# Nanobody design against a bacterial CBS domain-containing protein

The target, a bacterial CBS domain-containing protein: MKISEVLDKIGNIPYLAISSDCALNEATEKIAGIRQPRSIYVMDKQGRLQGTLSLGVLIREVIAARHKPQFGVRSLLTRITSEHVADIMDKHVIYAQRDDDLDKVLKRMIFHNIKEIPVVDEDQRIIGNVGILDLWRLVE

The starting nanobody, numbered sequentially along its chain: QVQLVESGGGLVQAGGSLRLSCAASGFTFSEAIIYWYRQAPGKEREWVAAINLRLDLTEYADSVKGRFTISRDNAKNTVYLQMNSLKPEDTAVYYCYVFPDYYYWGQGTQVTVSA

The predicted pose of the binder on its target:
Amino acid sequence: MKISEVLDKIGNIPYLAISSDCALNEATEKIAGIRQPRSIYVMDKQGRLQGTLSLGVLIREVIAARHKPQFGVRSLLTRITSEHVADIMDKHVIYAQRDDDLDKVLKRMIFHNIKEIPVVDEDQRIIGNVGILDLWRLVE
Amino acid sequence: QVQLVESGGGLVQAGGSLRLSCAASGFTFSEAIIYWYRQAPGKEREWVAAINLRLDLTEYADSVKGRFTISRDNAKNTVYLQMNSLKPEDTAVYYCYVFPDYYYWGQGTQVTVSA
């Protein structure tokens, strides 16, 4: 079974797409209010997958005022308006292609300890998002 | 608290070998996934290889398959990258990187392969 057939059969899991040139303060606002964790995929202007972003990393790099007393709110705001998502994203992009076999994708997800994986077309554009448990259910 | 220290870089002629080390601390080594990346001057960092320490599985970029091998020493909390049949295009600063809980990079070690 191919991943494109999985998408047709079960649909895709919701995910957050964000631009690589998005400023960190804008990224924080887009993520604010999310009640449940979502995979965060980073794209270029053409919609091509460039990386992934961990909410934990974003919080530590942008919002977490560590226990350093001299790190002021003004200094933090200056930092987050001058840096972009591309500066902190994980560029090691783990993805599936539409024609990949289900078992190959499942093994890849197990290796990288990931629960969701973006699916891309031949132009590297995101066409869906699949979960490890959904793939497991379809393994014969 | 997380720390990754790369070592073992140097100057080598094409066709030669080097072994890089990534000494790790500040996290549960046996549960981690350690990645090797490299960055040539003026280029983006690119993935080279990875080891899932929990599952004892390895993965390599196509450009290094058959030439590079990852291994580990649990007693030293260290991952090694054995680089054989080196080419001038392998010249870069090599970094190790730890996942899943941190995006933490070491300081890197320079590898220079002369023609």
């Amino acid at each position: 079974m191919k991943i494109s057939e999985v998408l047709d059969k079960i649909g895709n899991i919701p995910y957050l797409a964000i631009s690589s040139d998005c400023a960190l303060n804008e990224a924080t606002e887009k993520i604010a209010g999310i009640r449940q964790p979502r995979s965060i995929y980073v794209m270029d202007k053409q919609g091509r997958l460039q990386g992934t972003l961990s909410l934990g990393v974003l919080i530590r790099e942008v919002i977490a005022a560590r226990h350093k007393p001299q790190f002021g709110v003004r200094s933090l705001l200056t930092r987050i308006t001058s840096e972009h998502v591309a500066d902190i994203m994980d560029k090691h992009v783990i993805y599936a292609q539409r024609d990949d076999d289900l078992d190959k994708v499942l093994k890849r997800m197990i290796f990288h300890n990931i629960k969701e994986i973006p699916v891309v077309d031949e132009d590297q554009r995101i066409i869906g998002n699949v979960g490890i448990l959904d793939l497991w259910r379809l393994v014969e | 608290q997380v720390q990754l220290v790369e070592s073992g870089g140097g100057l080598v002629q094409a066709g030669g070998s080097l072994r890089l080390s990534c000494a790790a601390s500040g996290f549960t080594f046996s549960e981690a996934i350690i990645y090797w990346y490299r960055q040539a001057p003026g280029k983006e960092r690119e993935w080279v290889a990875a080891i899932n320490l929990r599952l004892d599985l390895t993965e390599y970029a196509d450009s290094v398959k058959g030439r590079f091998t990852i291994s580990r020493d649990n007693a030293k909390n260290t991952v090694y990258l054995q680089m054989n049949s080196l080419k001038p295009e392998d010249t870069a600063v090599y970094y190790c990187y730890v996942f899943p809980d941190y995006y933490y990079w070491g300081q890197g070690t320079q590898v220079t392969v002369s023609a």

Every structure and binding outcome described here is computed rather than measured.

## CDR3 and the target surface around Asp90

The first trial is p.Asp101Phe in CDR3, and the model rates it about level with the starting design. Asp101 hydrogen-bonds to target Arg60 through its backbone, while Phe101 only grazes that residue, apparently at little cost. The starting design remains the current lead.

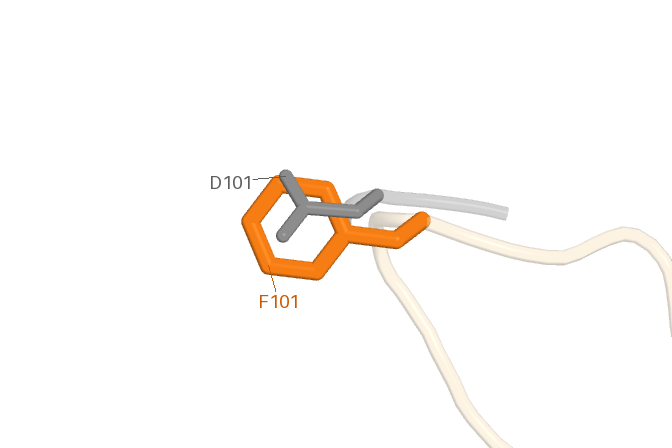
The p.Asp101Phe site, with the old side chain in gray and the new in orange; target residues, blue in other close-ups, are too distant to appear. In every panel, a dashed line is a polar contact in that particular model; the description keeps to bonds found in a majority of the models.

With p.Tyr97His, also in CDR3, the predicted binder is comparable to the current lead, which stays. Tyr97 hydrogen-bonds to target Asp90, whereas the shorter histidine finds no lasting partner. In this background, the bond seems dispensable.

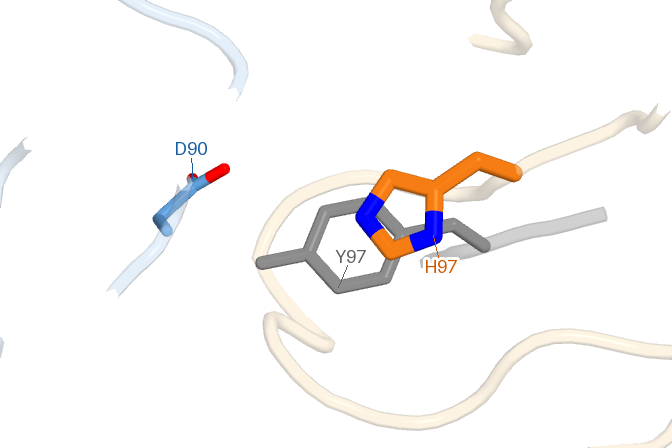
p.Tyr97His beside target Asp90.

Next comes p.Pro100Asp in CDR3, and its predicted binding is stronger. Pro100 brushes target Asn113, and Asp100 makes no steady contact. However, binder Tyr102 gains a hydrogen bond to target Glu61, and binder Tyr103 to the backbone of target Ile88. Removing the rigid proline may let the loop settle differently. This becomes the current lead.

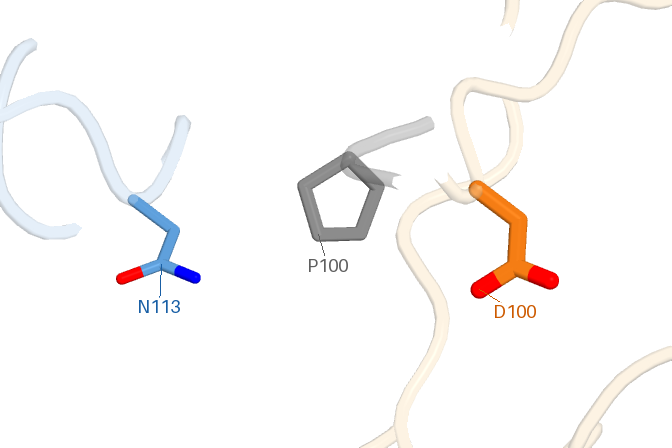
p.Pro100Asp near target Asn113.

For p.Tyr103His in CDR3, the computed consequence is weaker binding. Tyr103 lies against target Val57, Ile88, Met89 and Asp90 and bonds to the Ile88 backbone. The smaller histidine keeps only Val57 and Asp90, and binder Tyr97 slips off target His92. Tyrosine's reach seems useful, and it stays.

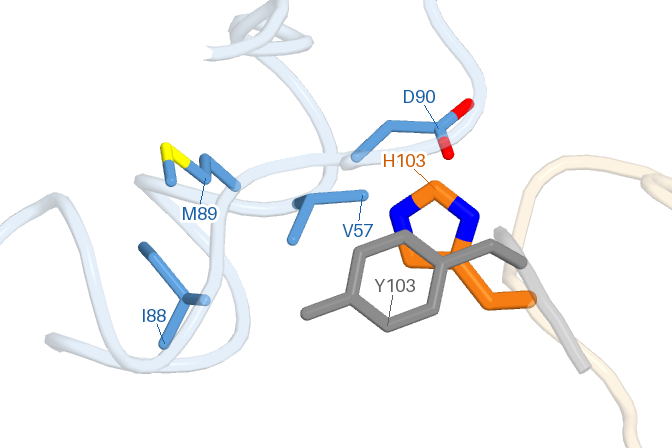
p.Tyr103His with target Val57, Ile88, Met89 and Asp90.

Tried on the Asp100 lead, p.Tyr97His leaves the modelled hold far looser. Tyr97 now rests against target Asp90 and His92 besides bonding to Asp90, and with histidine the model finds no convincing complex. The once tolerated replacement is dropped, and the tyrosine seems to matter more in this altered loop.

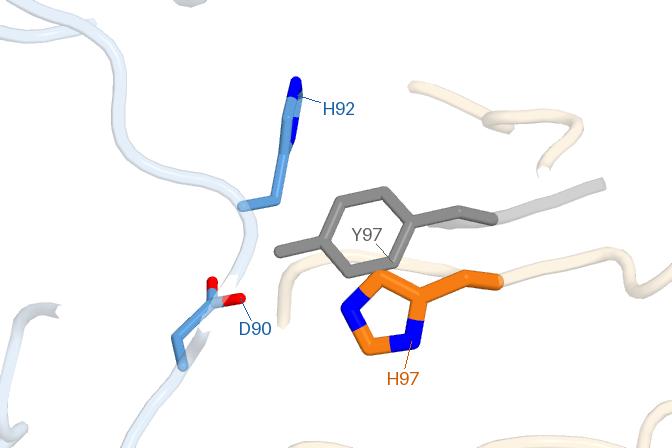
p.Tyr97His with target Asp90 and His92.

By the model's reckoning, p.Tyr97Gln is a weaker binder than the current lead. Glutamine can form hydrogen bonds but lacks a ring, and it holds neither target Asp90 nor His92. Binder Glu44 gains a salt bridge to target Lys91, but binder Tyr37 loses its bond to His92, among other shifts. Tyr97 stays.

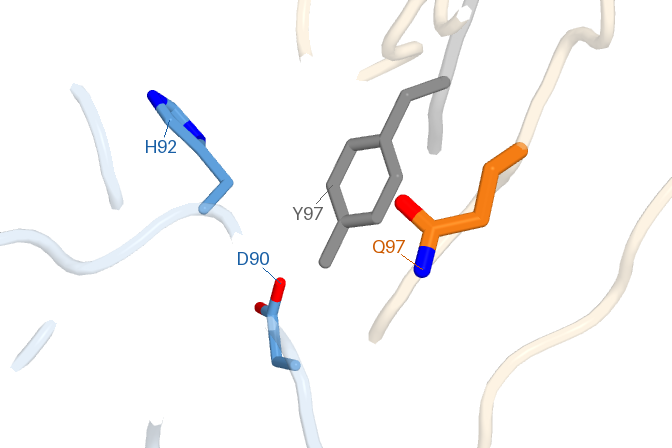
p.Tyr97Gln with target Asp90 and His92.

## CDR1 at target Phe111 and His112

The CDR1 replacement p.Ile33Asp gives a far weaker predicted binder. Ile33 nestles against Phe111 and His112 on a target helix, while aspartate yields no reliable docking. Burying a charge against these rings is probably costly, and the current lead stands.

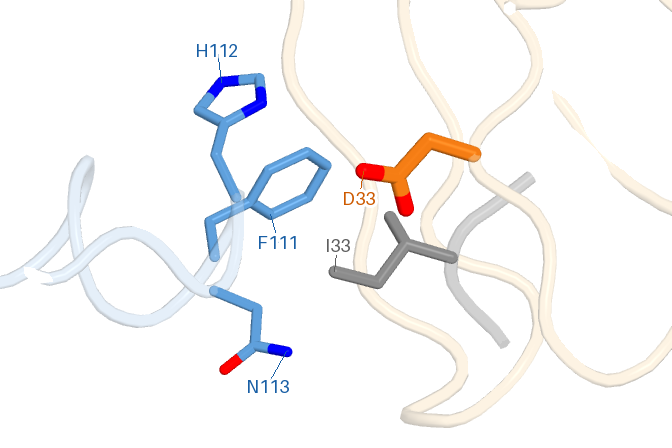
p.Ile33Asp by target Phe111, His112 and Asn113.

## CDR3 along target Asp87 to Asp90

The next trial assesses p.Phe99Tyr in CDR3, where predicted binding is stronger. Both rings only skim target Ser54 and Asp90, so the contacts do not explain the benefit of the added hydroxyl. Tyr99 joins Asp100 in the current lead.

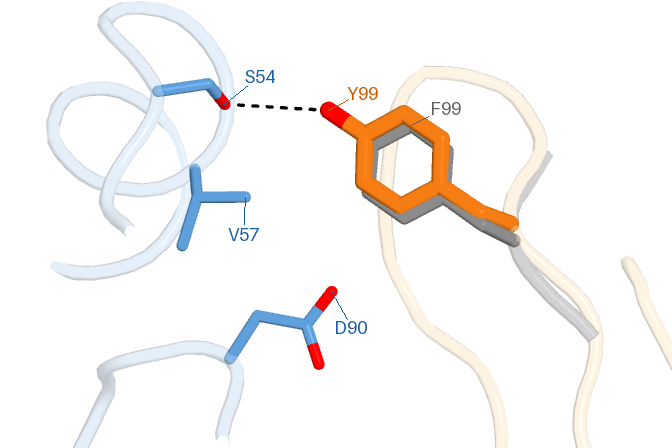
p.Phe99Tyr near target Ser54, Val57 and Asp90.

In this background, p.Tyr103His brings a large computed loss of binding. Tyr103 covers target Val57, Met89 and Asp90 and bonds to the Ile88 backbone, while histidine leaves no credible complex. Again the longer ring seems needed, and it is kept.

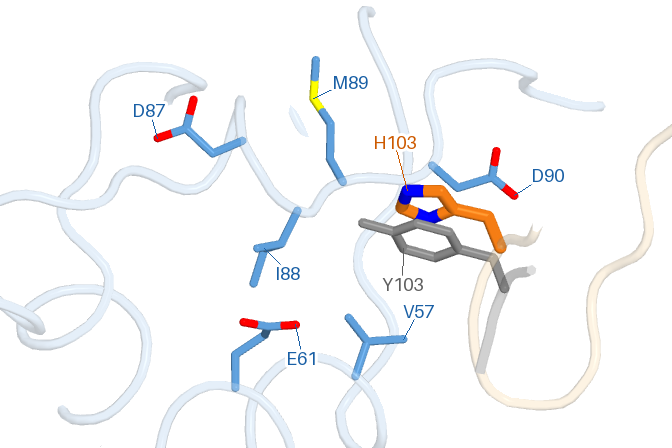
p.Tyr103His amid target Val57, Glu61 and Asp87 through Asp90.

One position earlier in CDR3, p.Tyr102His tightens the predicted hold. Tyr102 leans on target Val57 and Arg60 and bonds to Glu61. His102 instead bonds to the target's Asp87 backbone and sits against Ile88.

Binder Tyr103 gives up target Val57 and Ile88, but binder Tyr97 gains a bond to the target's Lys91 backbone, and binder Glu59 to target His112. The compact polar ring may allow a better overall fit, and it is carried into the current lead.

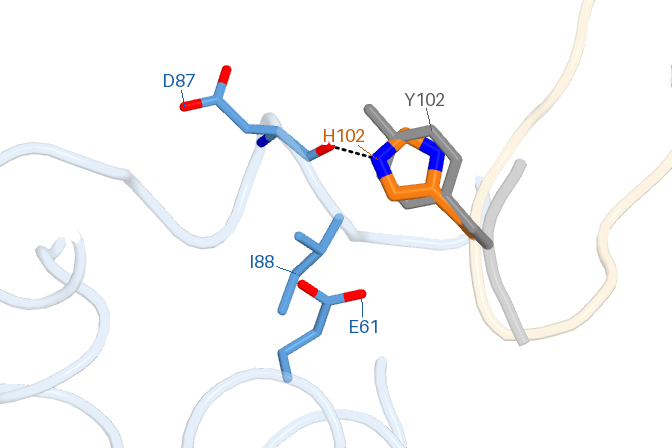
p.Tyr102His with target Glu61, Asp87 and Ile88, the old binder overlaid on the new pose.

## CDR1 at target His92 and His112

The model judges p.Tyr35Gln, in CDR1, a far weaker binder. Tyr35 spans target His92 and His112 and hydrogen-bonds to the latter. With glutamine no dependable pose emerges, suggesting that polarity alone cannot replace the bridging ring. Tyr35 stays.

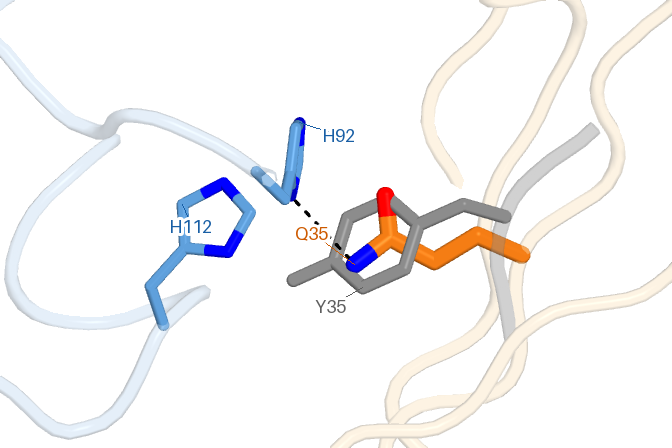
p.Tyr35Gln with target His92 and His112.

## CDR3 and the target's Met89 to His92 loop

With p.Tyr103Asp, the predicted binder falls far below the current lead. Tyr103 now lies against target Asp87 and Lys91. Aspartate forms a salt bridge with Lys91 but sits near the like-charged target Asp90, and binder Tyr97 loses target Lys91 and His92. Repulsion and the missing ring probably outweigh the gains, so tyrosine remains.

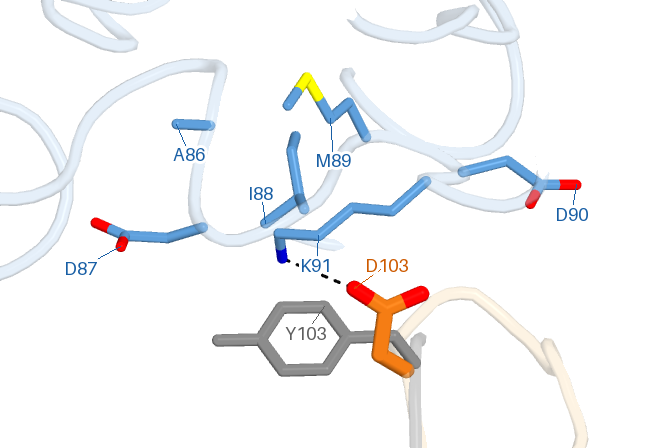
p.Tyr103Asp beside target Ala86 through Lys91.

For p.Tyr99Arg, modelled binding is far weaker. In the current lead, Tyr99 bonds to the target's Ile88 backbone and lies along Ile88, Met89 and Asp90. Arginine trades this for a salt bridge to Asp90, the binder shifts, and its Asp101 loses a salt bridge to target Arg60. Charge pairing seems a poor substitute for the ring's fit, and Tyr99 stays.

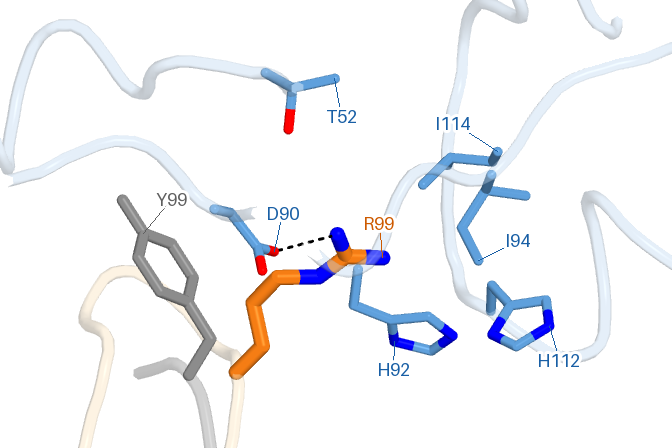
p.Tyr99Arg near target Asp90, His92 and His112, the old binder overlaid on the new pose.

## CDR2 at the Phe111 backbone

The computed effect of p.Asn52Arg in CDR2 is a large loss of binding. Asn52 touches target Phe111 and hydrogen-bonds to its backbone, whereas arginine leaves the complex without a confident placement. The long, charged side chain probably cannot fit this close approach, and it is dropped.

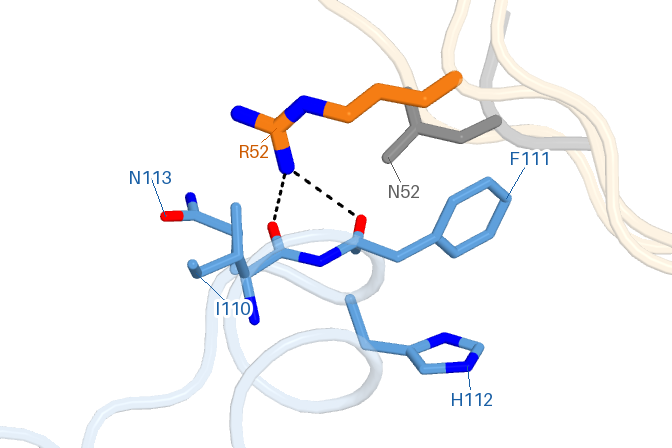
p.Asn52Arg beside target Ile110 through Asn113.

## CDR3 at target Asp87 and Ile88

The replacement p.His102Gly leaves the predicted grip far looser. Glycine gives up histidine's hold on target Asp87 and Ile88 and merely grazes Val57 and Arg60. The pose shifts, and binder Tyr97 and Glu59 lose the bonds that arrived with histidine. His102 appears to anchor that arrangement, and it stays.

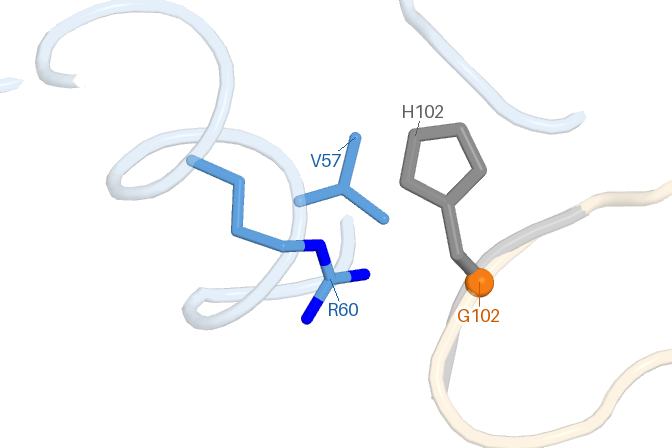
p.His102Gly near target Val57 and Arg60, the old binder overlaid on the new pose.

## CDR1 and CDR2 around target Phe111

By the model's estimate, p.Ile33Phe binds more weakly than the current lead. Phenylalanine touches target Phe111 and His112 just as isoleucine does, and binder Glu59 gains a salt bridge to target Arg108. These contacts do not explain the decline, though the bulkier ring may fit less comfortably. Ile33 stays.

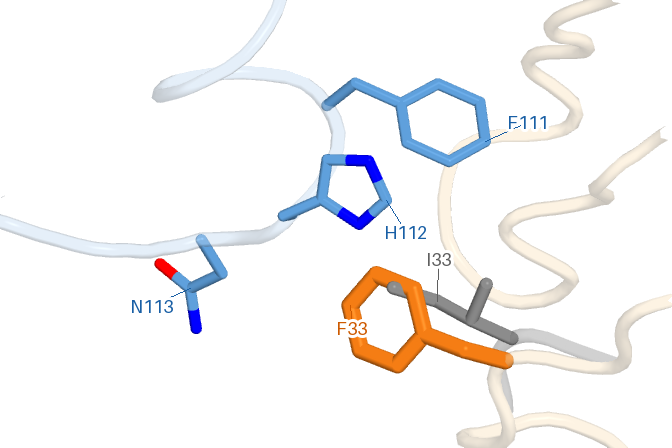
p.Ile33Phe by target Phe111, His112 and Asn113.

The CDR2 replacement p.Ile51Val gives a comparable predicted binder. Either side chain only skirts target Phe111, so trimming a carbon probably changes little. The current lead is unchanged.

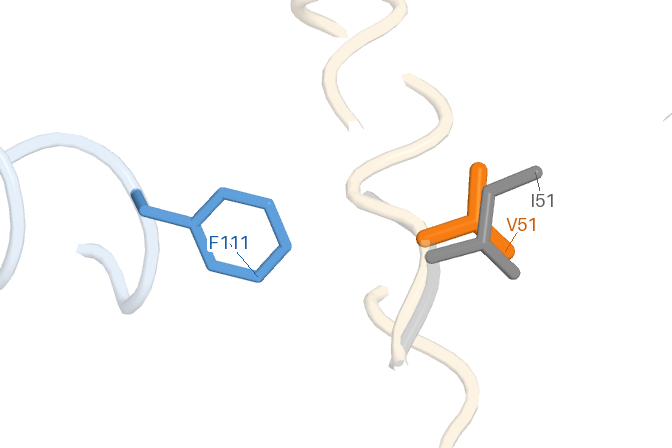
p.Ile51Val near target Phe111.

For p.Leu55Gly, also in CDR2, computed binding is far weaker. Leu55 just brushes target Ile110, and glycine keeps no stable contact. Binder Asn52 also loses its bond to the target's Phe111 backbone, so leucine may help hold the loop in shape. It is retained.

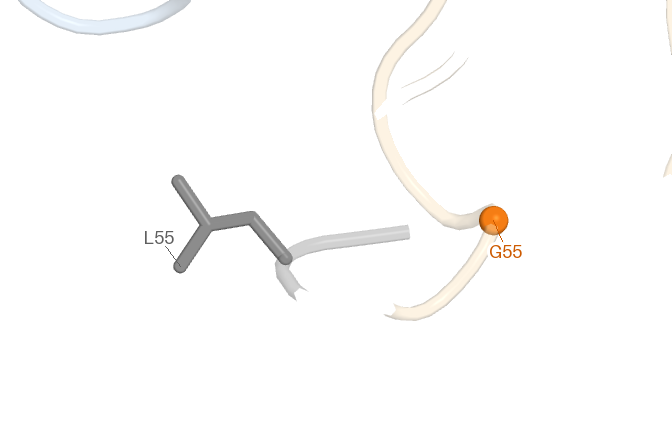
p.Leu55Gly, the old binder overlaid on the new pose, with no target residue near enough to show.

## What this target wants from a binder

The best design combines p.Pro100Asp, p.Phe99Tyr and p.Tyr102His. It is predicted to bind far better than the starting nanobody, with moderate confidence in the modelled interface.

Its sequence: QVQLVESGGGLVQAGGSLRLSCAASGFTFSEAIIYWYRQAPGKEREWVAAINLRLDLTEYADSVKGRFTISRDNAKNTVYLQMNSLKPEDTAVYYCYVYDDHYYWGQGTQVTVSA

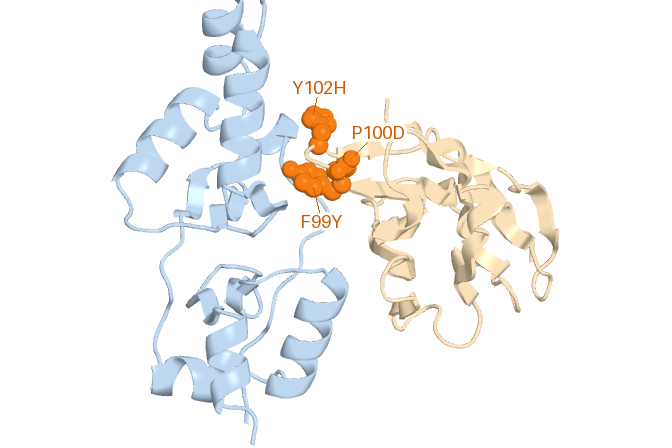
The final complex, with the target in pale blue, the binder in pale orange and the side chains that differ from the start as orange spheres.

Around target Phe111 and His112, the predictions favor a medium-sized aliphatic residue at binder position 33, a small hydrogen-bonding asparagine at 52 and a supporting leucine at 55. Binder Tyr35 bridges to target His92, which framework Tyr37 and Trp47 also touch, though neither is varied here.

Along target Asp87 to His92, they favor tyrosines at binder positions 97, 99 and 103 and histidine at 102, combining ring packing with hydrogen bonds, often to the target's backbone. Aspartate is preferred to proline at 100, probably for loop shape.

The predictions argue against charge or extra bulk at binder position 33, arginine at 52, glycine at 55 or 102, and giving up an interface tyrosine, even for a salt bridge. Positions 51 and 101 look more forgiving, but as position 97 shows, tolerance can vanish once a neighbor changes.